Interface mutations in a nanobody designed against YoeB

An aspartate projecting from a strand of the bacterial endoribonuclease YoeB marked the site examined here, where an acidic turn adjoined a patch of leucines and valines. A nanobody directed at this surface was varied by a script, with each mutant made from the best design so far, termed the parent sequence. All structures and binding outcomes were computed, and none came from measurement.

The target sequence was: MRLVWDPSAWEDYTHWQTIDRRVLKRVNTLIDSCLREPFAGIGKPEQLKYGAQGAWSRRITDEHRLVYLVDGDDLVILQARYHY

The starting nanobody sequence was: EVQLVESGGGVVQPGGSLRLSCAASGFTLGAYLMYWYRQAAGIERELIARISPTGNTYYVDSVKGRFTISRDNSENTMYLQMNSLRAEDTGLYYCAKLHWDRARGQLALIWGQGTLVTVSS

Residues were numbered sequentially along each chain, without an antibody scheme. In the starting model, Trp100 of the binder's CDR3 lay against target Leu48, Val67, Gln79 and Tyr84, while CDR2 approached target Asp71 and Asp74.

The first mutation, p.Pro53Tyr, was predicted to be neutral for binding. In CDR2, the proline had rested on target Val4, and the tyrosine reached Val76 as well, while binder Leu107 gained contact with target Leu69. The extra hydrophobic contact brought no evident advantage, and proline was retained.

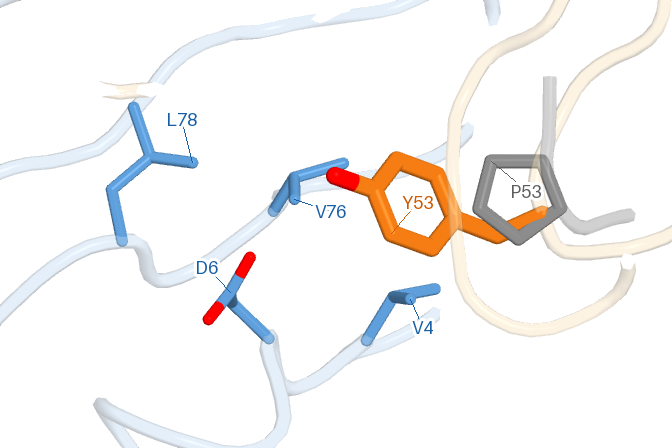
Mutation p.Pro53Tyr near target Val4 and Val76, with the old side chain gray, the new one orange and target residues blue. Each close-up shows one of several predicted models, with close polar atoms joined by dashes; the text counts only contacts that most of the models share.

With p.Tyr58Lys, the mutant was expected to outperform the parent sequence, and so replaced it. Neither side chain at this CDR2 position engaged the target steadily. Elsewhere, binder Leu107 gained packing against target Leu69, and binder Trp100 lost packing against target Gln79. These contacts did not explain the improvement.

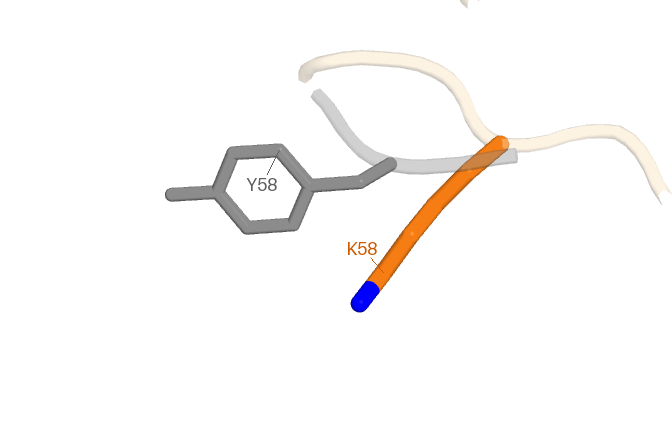
Mutation p.Tyr58Lys, with no target residue near enough to be drawn.

For p.Ser52Asp/p.Arg102Lys, predicted affinity declined, and the pair was discarded. Binder Ser52 had hydrogen-bonded to target Asp74, while Arg102 in CDR3 had formed a salt bridge with target Asp12, a hydrogen bond to Ser8 and packing against Gln79. The mutant could not be placed reliably. Repulsion between aspartates or the loss of arginine's broad guanidinium group could have been responsible.

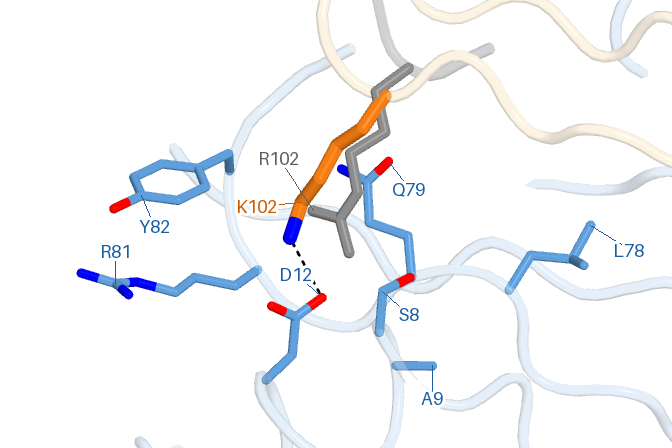
Mutation p.Arg102Lys near target Ser8, Asp12 and Gln79.

When the binder took on p.Asn56Glu/p.Leu98Tyr, modelled binding improved, and both mutations were kept. At CDR2 position 56, a hydrogen bond to target Arg2 became a salt bridge with added packing. In CDR3, Tyr98 settled against target Leu69, which leucine had only grazed. Binder Tyr35 also gained a hydrogen bond to target Asp71, and target Asp74 traded a hydrogen bond from binder Thr54 for a salt bridge with binder Arg50. Charge pairing and fuller packing were both plausible causes.

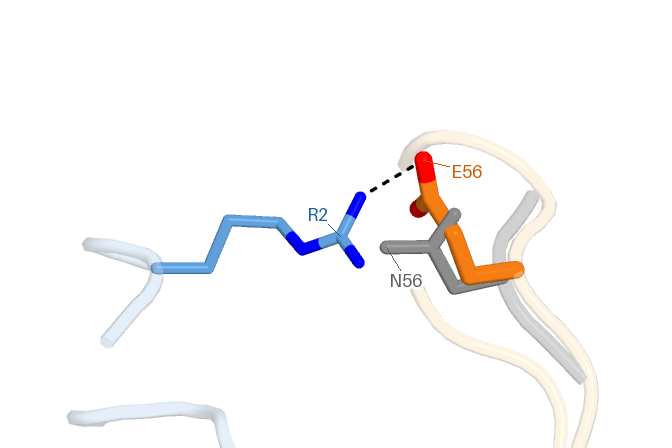
Mutation p.Asn56Glu beside target Arg2, with the old binder superposed on the new pose.

Applied to this binder, p.Arg102Tyr/p.Gln106Asn/p.Leu107Phe was predicted to be highly detrimental and was rejected. In the parent sequence, Arg102 had engaged target Ser8 and Asp12, and Gln106 had leaned on target Tyr50. Binder Leu107 had packed against target Ala55 and Leu69, its backbone hydrogen-bonded to that of target Ala52. No dependable complex emerged, and the loss could not be assigned to any one of these CDR3 changes.

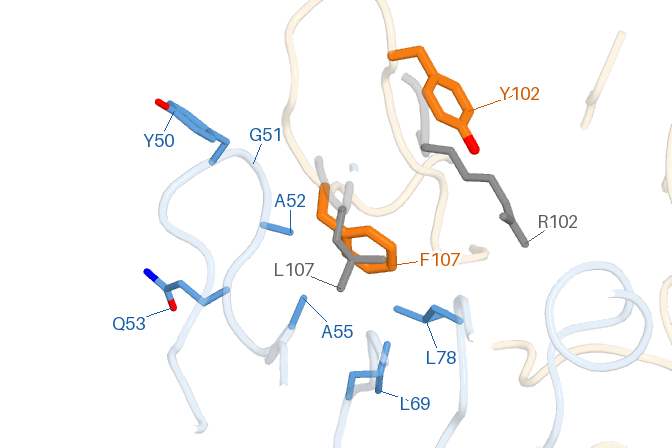
Mutations p.Arg102Tyr/p.Leu107Phe overlaid on the earlier pose, with target Tyr50, Ala55 and Leu69.

Against p.Arg102Leu alone, the parent sequence remained by far the better predicted binder. The mutant had no well-defined binding mode. Leucine could neither pair with target Asp12 nor hydrogen-bond to Ser8 through its side chain, which suggested that this helical edge of the site called for charge and hydrogen-bond donors.

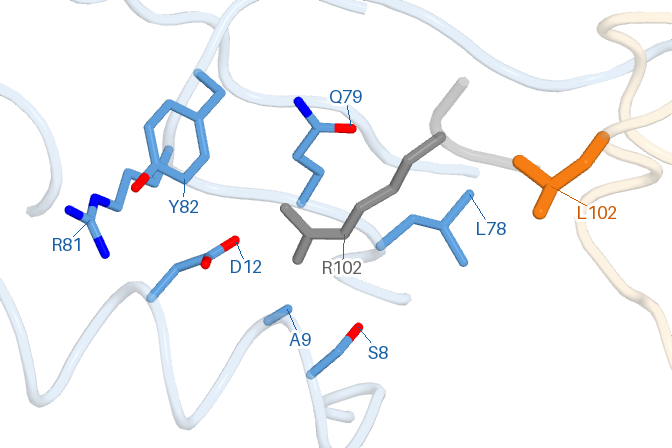
Mutation p.Arg102Leu overlaid on the earlier pose, near target Ser8, Asp12 and Gln79.

Computed affinity fell with p.Leu33Ile/p.Tyr98Phe, and neither mutation was kept. In CDR1, Leu33 had only brushed target Asp71, Asp74 and Val76, whereas isoleucine pressed against Asp74. Binder Phe98 retained target Leu69 and added Gln53, but binder Arg102 lost its bond to the backbone of target Ser8. Crowding a carboxylate with a nonpolar group may have been costly, as may removal of the tyrosine hydroxyl.

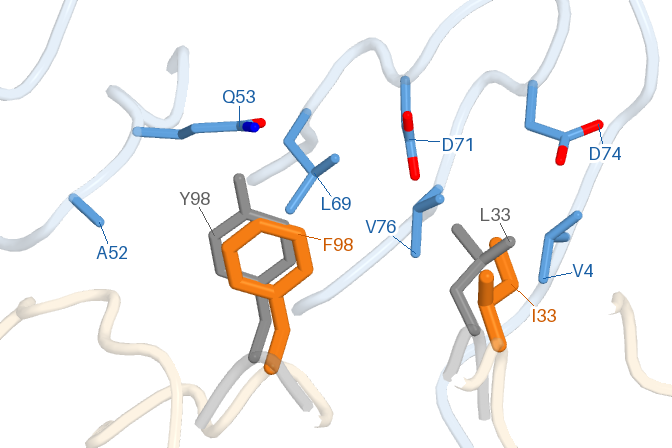
Mutations p.Leu33Ile/p.Tyr98Phe with target Gln53, Leu69, Asp71 and Asp74.

Introducing p.Ala31Ser/p.Leu107Pro resulted in a large predicted loss of binding, so the parent sequence stood. Ala31 in CDR1 had scarcely reached target Trp5 and Pro7, whereas binder Leu107 had supplied both packing and a backbone hydrogen bond. The mutant's placement was uncertain. Proline, which constrains the backbone and lacks an amide hydrogen, was the likelier cause, although this pair did not isolate it.

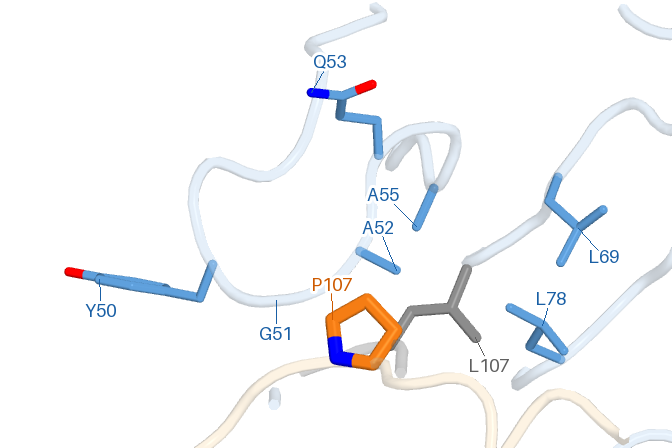
Mutation p.Leu107Pro overlaid on the earlier pose, near target Ala52, Ala55 and Leu69.

On its own, p.Leu107Tyr was predicted to be severely harmful to binding and was set aside. Leucine had fitted against target Ala55 and Leu69, but no credible arrangement was found with tyrosine. The space probably could not accommodate a rigid, hydroxyl-bearing ring.

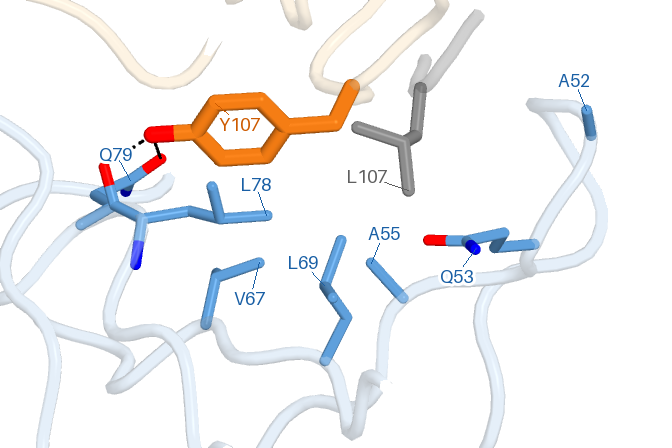
Mutation p.Leu107Tyr among target Ala55, Val67, Leu69 and Leu78.

The p.Arg50Glu mutant left the parent sequence in place as much the stronger modelled binder. Arg50 in CDR2 had formed salt bridges with target Asp71 and Asp74, and the glutamate version could not be positioned with confidence. Reversing the charge presumably turned attraction to the acidic turn into repulsion.

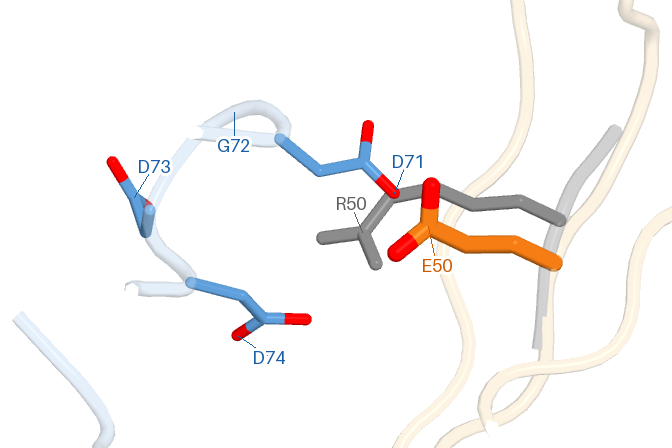
Mutation p.Arg50Glu facing target Asp71, Asp73 and Asp74.

For p.Leu107Val, predicted affinity declined, and leucine stayed. Valine still touched target Ala55 and Leu69 and added Leu78, but the backbone bond to Ala52 disappeared. So did the salt bridge from binder Arg50 to target Asp71 and the hydrogen bonds from binder Arg102 to target Ser8. The shorter, branched side chain may have preserved its packing at the expense of polar contacts elsewhere.

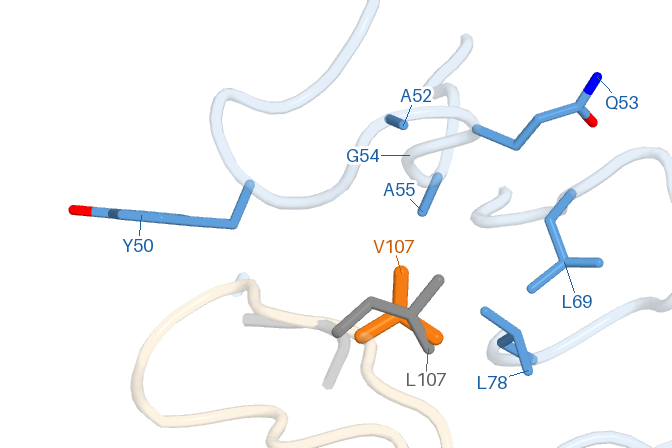
Mutation p.Leu107Val with target Ala52, Ala55, Leu69 and Leu78.

When the binder took on p.Arg102Thr, modelled binding weakened, and the mutation was dropped. Threonine kept no persistent contact where arginine had reached target Ser8, Asp12 and Gln79. The nanobody shifted, bringing its Leu33, Pro53 and Lys58 against target Asp6, Pro7 and Asp74, respectively, while its Tyr32 left target Pro7 and its Tyr35 left target Asp71. The arginine thus appeared to help fix the orientation of the whole binder.

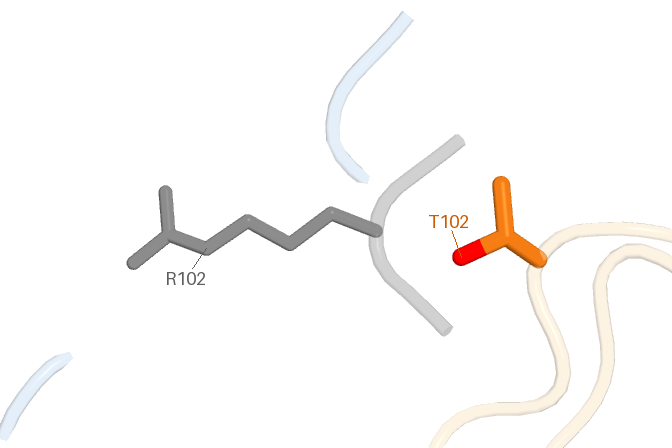
Mutation p.Arg102Thr, with the old binder superposed on the new pose and no target residue close enough to draw.

The mutation p.Tyr35His was predicted to benefit binding and was carried forward. In CDR1, tyrosine had both packed against and hydrogen-bonded to target Asp71, whereas histidine kept only the hydrogen bond. A smaller polar ring may have suited the acidic surroundings, although the contacts alone did not account for the gain.

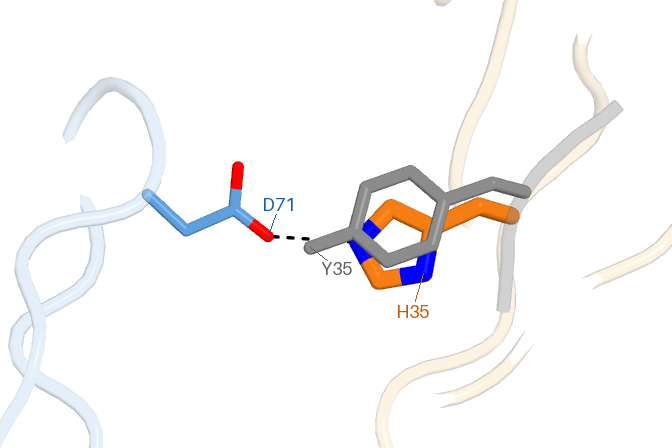
Mutation p.Tyr35His beside target Asp71.

Compared with p.Gln106Gly/p.Leu107Ala, the parent sequence was expected to bind far better and was retained. Glycine gave up most of the glutamine's contact with target Tyr50. Alanine made the backbone bond to target Ala52 but lost the leucine's packing against Ala55 and Leu69. Backbone bonding apparently could not compensate for shortening both side chains, and glycine may also have loosened the loop.

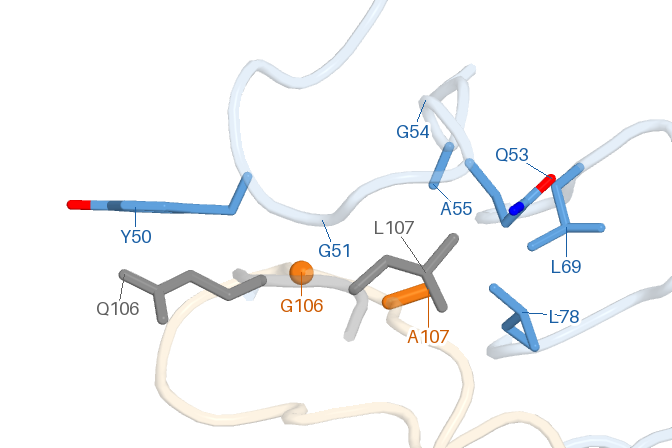
Mutations p.Gln106Gly/p.Leu107Ala with target Tyr50, Ala55 and Leu69.

With p.Ala31Ser alone, computed affinity was essentially unchanged, and the parent sequence stood. Alanine had skimmed target Trp5 and Pro7, and serine skimmed only Pro7. This tolerance supported the earlier suspicion that proline had caused the loss in p.Ala31Ser/p.Leu107Pro.

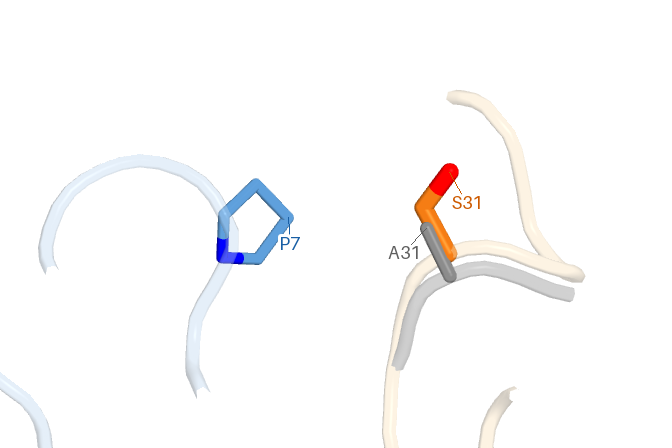
Mutation p.Ala31Ser near target Pro7.

Introducing p.Ala31Ser/p.Leu33Asn/p.Glu56Ser improved predicted binding, and all three mutations were adopted. Where binder Leu33 had merely rested on target Asp71, asparagine hydrogen-bonded to both Asp71 and Asp74, and binder His35 gained packing against the former. Binder Ser56 replaced the salt bridge to target Arg2 with a hydrogen bond, while binder Ser31 remained peripheral. Since p.Ala31Ser had been neutral alone, the gain probably arose from the other mutations. An amide donating to carboxylates was an attractive explanation, but its effect was not separated from that of position 56.

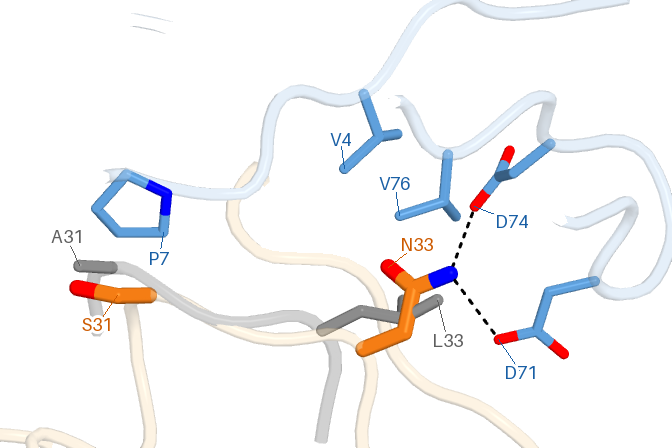
Mutations p.Ala31Ser/p.Leu33Asn with target Pro7, Asp71 and Asp74.

This last mutant was the best design overall, with a confidently modelled interface and far better predicted binding than the starting nanobody. Relative to the start, it carried p.Ala31Ser/p.Leu33Asn/p.Tyr35His/p.Asn56Ser/p.Tyr58Lys/p.Leu98Tyr.

Its sequence was: EVQLVESGGGVVQPGGSLRLSCAASGFTLGSYNMHWYRQAAGIERELIARISPTGSTKYVDSVKGRFTISRDNSENTMYLQMNSLRAEDTGLYYCAKYHWDRARGQLALIWGQGTLVTVSS

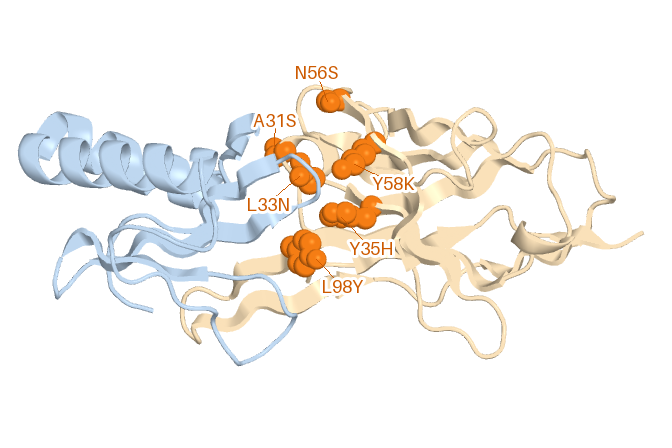
The final complex, with the target pale blue, the binder pale orange and side chains differing from the start shown as orange spheres.

Taken together, the predictions favored positive charge and hydrogen-bond donors opposite the target's acidic turn. Binder Arg50, Asn33 and His35 met target Asp71 and Asp74 between them, and in the final model binder Lys58 formed a salt bridge with target Asp73. Small hydroxyl side chains at binder positions 54 and 56 bonded to target Arg2. Facing target Ser8 and Asp12, arginine at binder position 102 was preferred to every mutant that replaced it.

On the hydrophobic patch, the predictions favored leucine at binder position 107, where both the smaller valine and the larger tyrosine fared worse. Binder Tyr98, Trp100 and Gln106 supplied the surrounding packing, although none was varied alone and Trp100 was never mutated. Binder positions 31 and 53 tolerated the substitutions tried. The changes to avoid, according to these models, were an acidic residue at position 50, a short or nonpolar one at 102, and an aromatic, proline or shortened side chain at 107.